Editing a nanobody against hydroxymyristoyl-ACP dehydratase

Target, hydroxymyristoyl-ACP dehydratase from Gammaproteobacteria: MTVTNNAASHRISDQHPALPGHFPNRPIVPAVVILSTLFNELADKYPNWQLCGIKKLKLLLPLQANQAFTVSFDDIKNNGLRFKCWIEDPTPMPIEAATPSTLMAEGHLKLKPARV

Starting nanobody, numbered sequentially along the chain: QVQLVESGGGLVQTGDSLRLSCAASGRTSSISKMGWFRQAPGKERELVAAIYWDGGSTYYADFAKGRFTISRDNAKNMLYLRMSSLKPEDTAVYYCAARARIIVGGELFRTNYWGQGTQVTVSS

Folding the sequences together gives this model.
Amino acid sequence: MTVTNNAASHRISDQHPALPGHFPNRPIVPAVVILSTLFNELADKYPNWQLCGIKKLKLLLPLQANQAFTVSFDDIKNNGLRFKCWIEDPTPMPIEAATPSTLMAEGHLKLKPARV
Amino acid sequence: QVQLVESGGGLVQTGDSLRLSCAASGRTSSISKMGWFRQAPGKERELVAAIYWDGGSTYYADFAKGRFTISRDNAKNMLYLRMSSLKPEDTAVYYCAARARIIVGGELFRTNYWGQGTQVTVSS
Repeated sequence: MTVTNNAASHRISDQHPALPGHFPNRPIVPAVVILSTLFNELADKYPNWQLCGIKKLKLLLPLQANQAFTVSFDDIKNNGLRFKCWIEDPTPMPIEAATPSTLMAEGHLKLKPARV
Repeated sequence: QVQLVESGGGLVQTGDSLRLSCAASGRTSSISKMGWFRQAPGKERELVAAIYWDGGSTYYADFAKGRFTISRDNAKNMLYLRMSSLKPEDTAVYYCAARARIIVGGELFRTNYWGQGTQVTVSS
């Protein structure tokens, strides 16, 4: 079994400039906003690599504003980096022993080494 | 794995205050939430308060609002519960819990780790 050590939570505020500010329900976060969050985390975690492109992106479920999600990265392989985004239950701590997280998005990034 | 050790329980009187502590050790970087549960004799374990480990957002059960404060010290891997205006109905074993991420078969799961519990007894 493998335990992920560095999966961080993110939220997109309902006040985010890319979202409708007067929508009565929480707006759906556009893919480009999810990608911006992902790219920021990539830059923090892998400063020696630059994003060249996106080989694959699958959006499996919508993400709502203020809904927590977690990004996980695999190892960099052949200048590629696979990622997954998982949504969290907004409920506080449940008592259950173990529950699966729900996959919200996944994909494959193309990278190149950063110039020093 | 994550290990949790509670302290600070005891016998107090109605109206007193008490501060519970929980020391976390082991693979603490996998923790996403921590919280306090309680279980009175003959009752089911219930959530008292929770805190998100990365953002610090908090949750309180209705019976705890205004009387209990959850807090954390990430540098020391400590979780606290300050309980004030204690009542006899607060008598219970209090458990520290940490919710952590694990990967099983390529799937991300979340699971709770539990401390041994600390007894809080509030007399009339």

All structures and binding outcomes here are computational predictions, and none has been measured.

Step 1. Problem: If we introduce Phe109 to Tyr in the binder's CDR3, should we expect it to improve? Solution: No, expect no meaningful change. The edit adds a hydroxyl to an aromatic ring, but neither version has a reliable placement on the target, so contacts cannot be compared. The starting design remains the parent sequence.

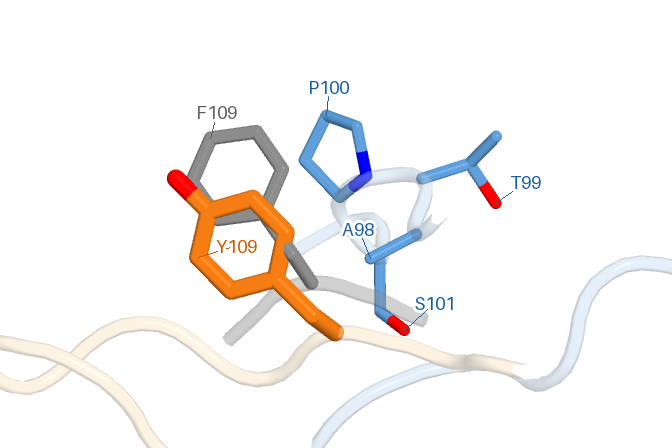
Phe109 to Tyr with target Ala98 to Ser101, showing the old side chain in gray, the new one in orange and the target in blue. In every panel, a dashed line is a polar contact in that particular model; only those that persist from model to model count as bonds in the text.

Step 2. Problem: What do Tyr59 to Met in CDR2, with Arg99 to Leu and Val104 to His in CDR3, do to binding? Solution: They likely impair it. An aromatic ring and a positive charge go, and a small hydrophobic residue becomes polar. With the binding geometry uncertain, no single edit can be blamed, and all are dropped.

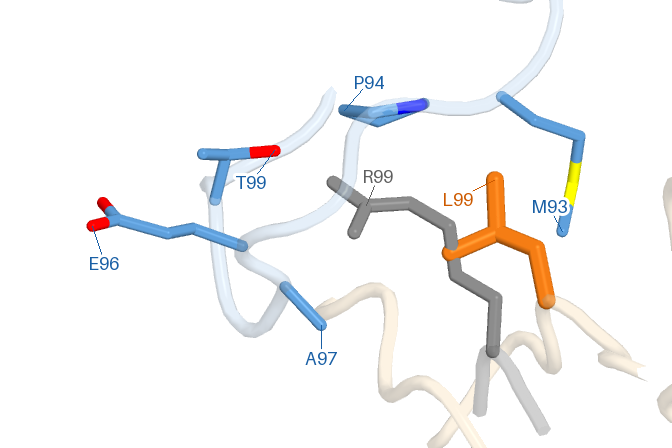
Arg99 to Leu with target Met93, Pro94, Glu96, Ala97 and Thr99.

Step 3. Problem: Does predicted binding survive Ile102 to Thr in CDR3 intact? Solution: Yes, it stays about level. Threonine keeps the branched shape while being smaller and more polar, but the nanobody still finds no definite position. The edit is not kept.

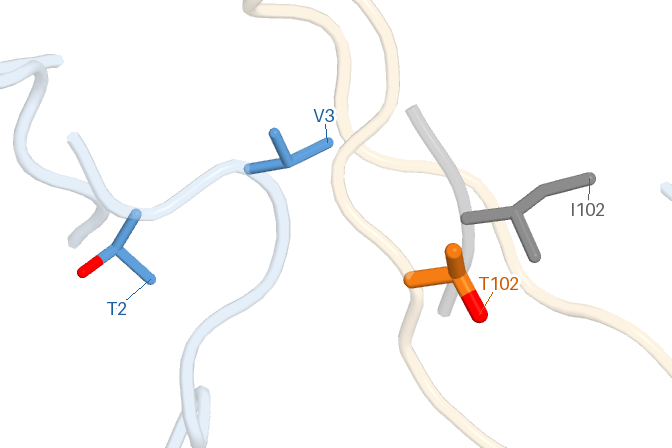
Ile102 to Thr with target Thr2 and Val3.

Step 4. Problem: Do Ser32 to Thr in CDR1 and Thr111 to Asn in CDR3 compromise recognition of the target? Solution: No, predicted recognition is essentially unaffected. Both exchange one small polar side chain for another, and the complex remains too uncertain to interpret. The parent sequence stands.

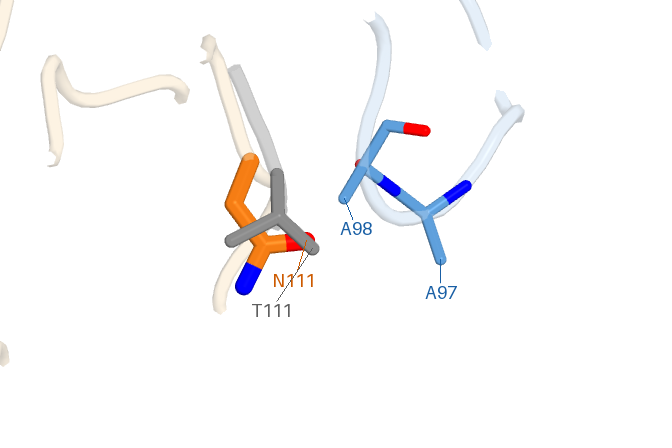
Thr111 to Asn with target Ala97 and Ala98.

Step 5. Problem: Are Gly35 to Ala in CDR1, with Ala98 to Asn and Phe109 to Pro in CDR3, predicted to strengthen or weaken binding? Solution: They are predicted to weaken it. Proline removes an aromatic ring and restricts the backbone, while the other edits add bulk. Any of these could matter, and there are no dependable contacts to decide among them. All are discarded.

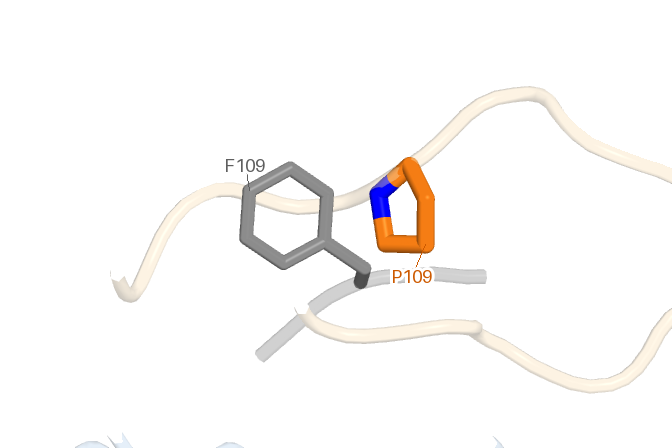
Phe109 to Pro, with the old binder laid onto the new pose and no target residue near enough to draw.

Step 6. Problem: If we introduce Ile102 to Val in CDR3, should we expect an improvement? Solution: No, expect about the same binding. Trimming one carbon makes as little difference as threonine does here, and the placement stays unresolved. The parent sequence is unchanged.

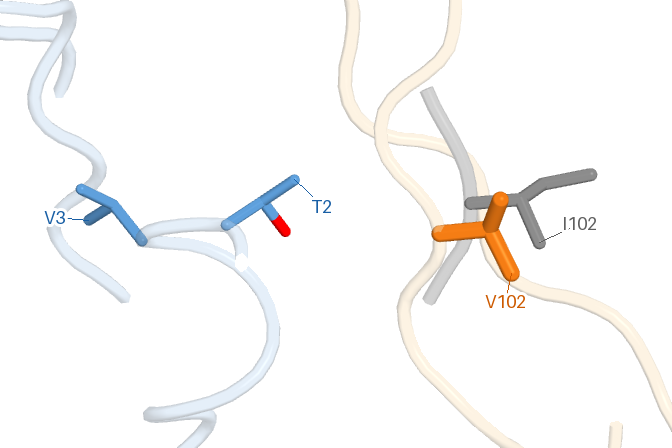
Ile102 to Val with target Thr2 and Val3.

Step 7. Problem: Do Gly106 to Ser and Asn112 to Val, both in CDR3, improve, impair or maintain binding? Solution: They likely impair it. One reduces backbone freedom and the other removes a hydrogen-bonding amide, but without a trustworthy complex the cause stays open. Neither is kept.

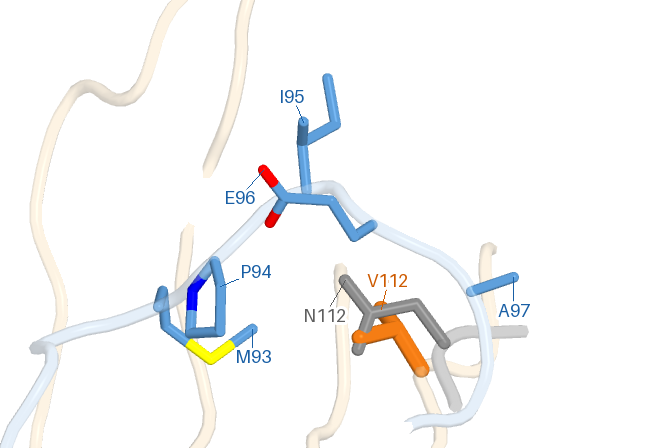
Asn112 to Val with target Met93 to Ala97.

Step 8. Problem: Does binding survive Arg27 to Trp in CDR1 and Phe109 to Trp in CDR3 intact? Solution: Yes, and it is predicted to improve. The nanobody now takes a defined position. Its Trp27 rests against target Asn5, and its Trp109 lies along the target strand of Ala98, Thr99 and Pro100. Broad indole rings may cover these small residues well, although the edits come together and neither can take sole credit. This variant becomes the parent sequence.

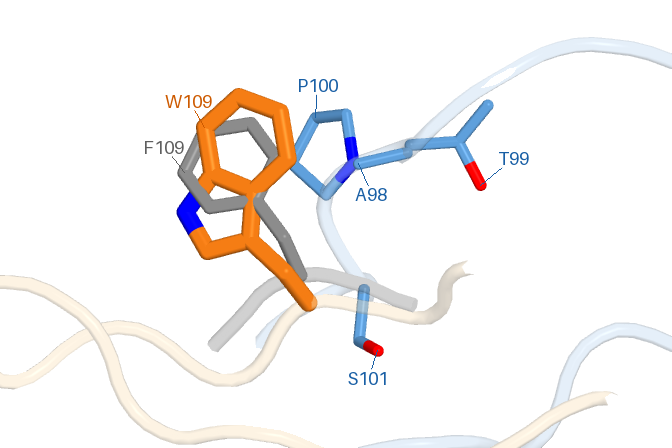
Phe109 to Trp with target Ala98, Thr99, Pro100 and Ser101.

Step 9. Problem: Does Leu108 to Glu in CDR3 compromise recognition? Solution: No, predicted recognition improves. The leucine touches target Thr70, Trp86 and Ser101, and hydrogen bonds to Ser101 through its backbone. Glutamate keeps the packing against Trp86 and Ser101 and the backbone-to-backbone bond, while its side chain hydrogen bonds to Thr70 and Ser101. Binder Lys33 also gains contact with target Met93. The site's two hydroxyls appear to suit a carboxylate better than a purely hydrophobic tip. The edit is carried forward.

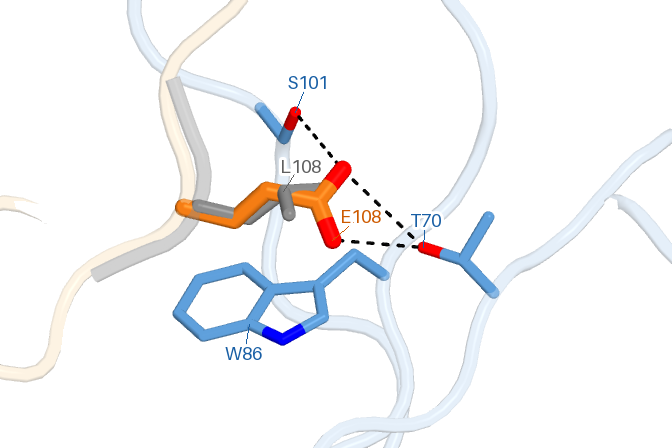
Leu108 to Glu with target Thr70, Trp86 and Ser101.

Step 10. Problem: Is the Arg99 to Ile variant, in CDR3, predicted to strengthen or weaken binding? Solution: It is predicted to weaken it. Both side chains lie against target Met93 and Pro94, but only arginine hydrogen bonds to the target's Glu96 backbone and Thr99. Nearby contacts shuffle, with binder Asn112 gaining a backbone partner and Thr111 losing one. The position probably needs a polar tip as well as a hydrocarbon stem, which also fits the decline with leucine among the edits of step 2. Arg99 stays.

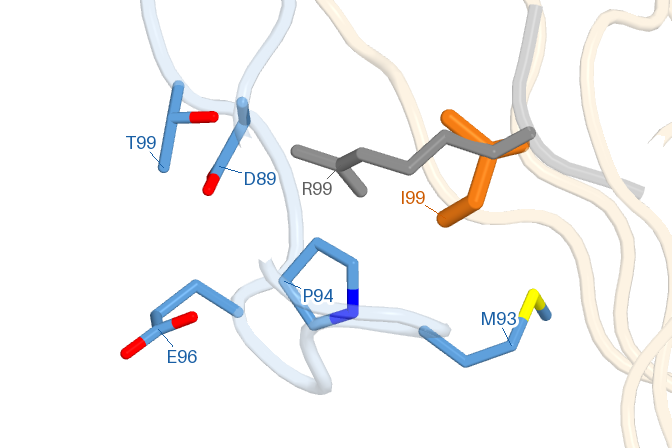
Arg99 to Ile with target Asp89, Met93, Pro94, Glu96 and Thr99.

Step 11. Problem: If we introduce Arg110 to Gln in CDR3, should we expect the binder to improve? Solution: Yes, improvement is expected. Glutamine gives up arginine's salt bridge and packing with target Glu88, but retains the backbone bond to Thr99 and the hydrogen bond to Ser101. Elsewhere, binder Trp27 reaches target Thr4, binder Tyr52 meets target Pro92, and binder Arg101 pairs its backbone with target Asn6. The smaller residue may let the loops settle more closely, outweighing the lost charge pair. Gln110 joins the parent sequence.

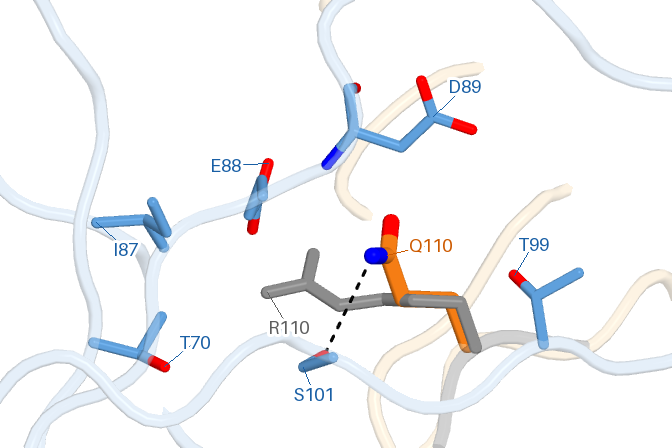
Arg110 to Gln with target Thr70, Ile87, Glu88, Asp89, Thr99 and Ser101.

Step 12. Problem: What do Ile102 to Val, Ile103 to Leu and Asn112 to Thr, all in CDR3, do to binding? Solution: They likely improve it. Leu103 preserves the backbone bond to target Thr4 and the contact with Asn6, and extends to Ser72. Binder Gly105 gains a backbone bond to target Thr2. There are losses too: Val102 only grazes target Val3, which isoleucine touched firmly, and Thr112 keeps the backbone bond to target Ala97 but drops asparagine's bonds to Pro94 and Glu96. Binder Arg45 and Thr111 also lose contacts. Better pairing with the target's N-terminus is a plausible reason for the gain, but no edit is isolated. All three are kept.

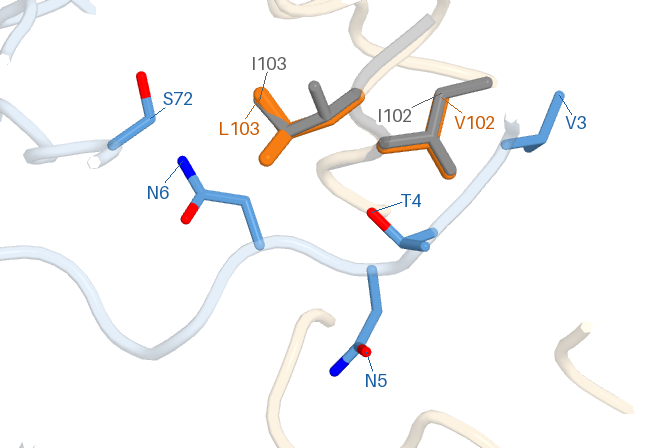
Ile103 to Leu and Ile102 to Val with target Val3 to Asn6 and Ser72.

Step 13. Problem: Does binding survive Ala97 to His, Leu103 to Gln and Thr111 to Val, all in CDR3, intact? Solution: No, it is predicted to weaken. His97 makes fuller contact with target Met93 than alanine does and bonds to the Pro94 backbone, yet binder Lys33 and Ala50 lose target Pro92, and binder Arg99 loses Met93. Gln103 no longer touches target Ser72, while position 111 stays peripheral. Histidine may crowd the target loop, or the loss of leucine may matter, despite new hydrogen bonds elsewhere. The parent sequence is retained.

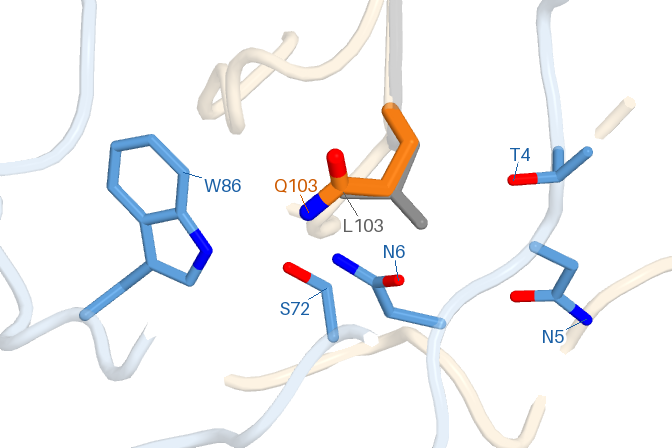
Leu103 to Gln with target Thr4, Asn5, Asn6, Ser72 and Trp86.

Step 14. Problem: Do Ser30 to Gln in CDR1 and Leu103 to Thr in CDR3 compromise recognition? Solution: Yes, predicted recognition falls sharply. Gln30 leans on target Asn5, which serine only brushes, but Thr103 loses both Asn6 and Ser72, keeping just the backbone bond to Thr4. Binder Trp27, Arg101 and Val104 each lose a contact with the same N-terminal stretch. A short side chain at 103 may leave this region poorly supported, though Gln30 could share the blame. Both edits are dropped.

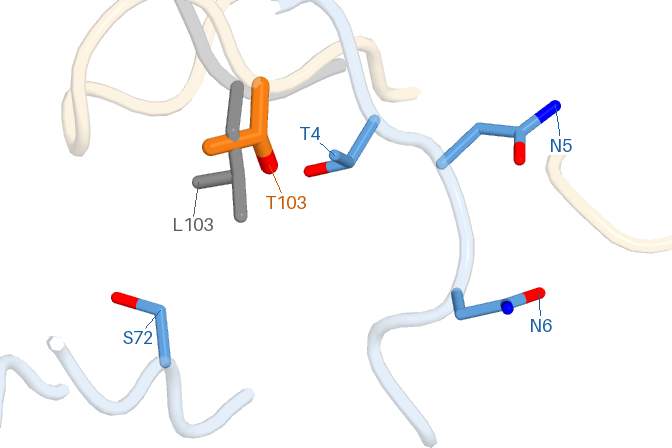
Leu103 to Thr with target Thr4, Asn5, Asn6 and Ser72.

Step 15. Problem: Are Arg101 to Tyr and Val102 to Asp, both in CDR3, predicted to strengthen or weaken binding? Solution: They are predicted to weaken it. Tyrosine keeps contact with target Thr70 and adds Ser9, but trades the salt bridge with Glu88 for a hydrogen bond and loses the backbone bond to Asn6. Asp102, like valine, makes little contact. Binder Leu103 loses its hold on target Thr4 and Asn6, and binder Trp27 leaves Asn5. This loosening probably outweighs the scattered gains, such as binder Asp54 meeting target Arg11. Neither edit is kept.

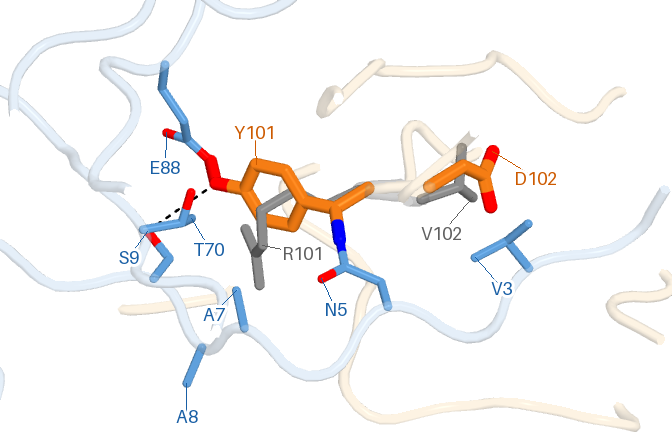
Arg101 to Tyr and Val102 to Asp with target Val3, Asn5, Ala7, Ala8, Ser9, Thr70 and Glu88.

Step 16. Problem: If we introduce Gly105 to Tyr in CDR3, should we expect an improvement? Solution: No, expect no meaningful change. Both residues bond to target Thr2 through the backbone, the ring finds no partner, and binder Val104 loses contact with target Met1. The main chain seems to do the work here. Gly105 stays.

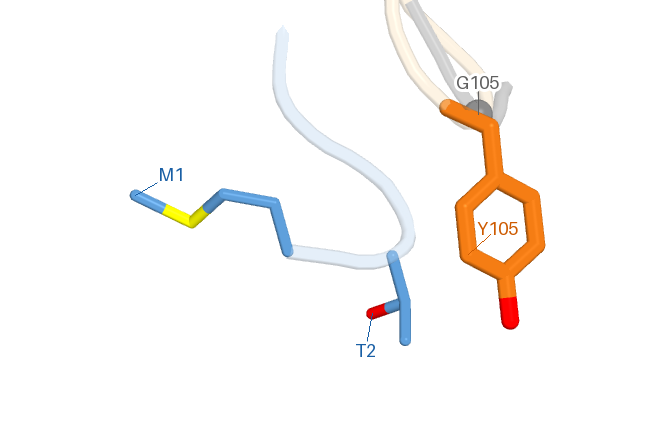
Gly105 to Tyr with target Met1 and Thr2.

The best design is the one from step 12, carrying Trp27, Val102, Leu103, Glu108, Trp109, Gln110 and Thr112. Its interface is confidently modelled, and it is predicted to bind far better than the start.

Final sequence: QVQLVESGGGLVQTGDSLRLSCAASGWTSSISKMGWFRQAPGKERELVAAIYWDGGSTYYADFAKGRFTISRDNAKNMLYLRMSSLKPEDTAVYYCAARARVLVGGEEWQTTYWGQGTQVTVSS

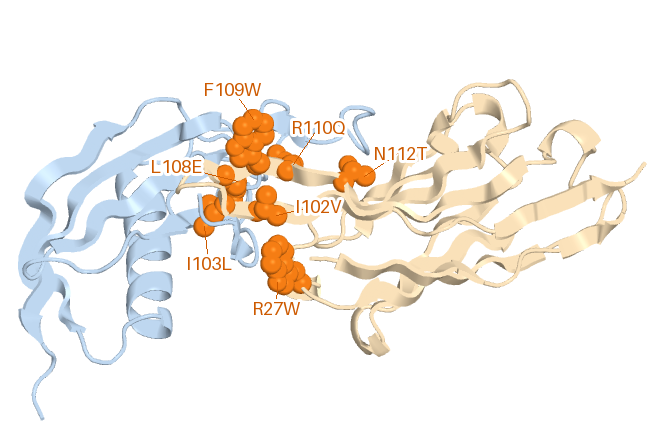
The final complex, with the target in pale blue, the binder in pale orange and side chains that differ from the start as orange spheres.

The predictions favor a CDR3 that pairs its backbone with two stretches of the target. Binder residues 101, 103 and 105 bond to target Asn6, Thr4 and Thr2, while 108, 110 and 112 bond to target Ser101, Thr99 and Ala97. Tryptophans at binder 27 and 109, favored as a pair, flank these stretches. The target's Pro92 and Met93 nestle among binder Lys33, Phe37, Leu47, Ala50, Tyr52 and Tyr59.

The favored binder side chains are leucine at 103 to span target Asn6 and Ser72, glutamate at 108 for the Thr70 and Ser101 hydroxyls, and neutral glutamine at 110. Arg99 supplies both packing and hydrogen bonds, while binder Arg101 and Glu107 form salt bridges with target Glu88 and Lys84.

The predictions argue against a purely hydrophobic residue at binder 99. Less certainly, since those edits come in groups, they disfavor polar residues at 103, bulk at 97 and replacing Arg101. Above all, they favor keeping both sets of backbone bonds over adding a local contact that loosens its neighbors.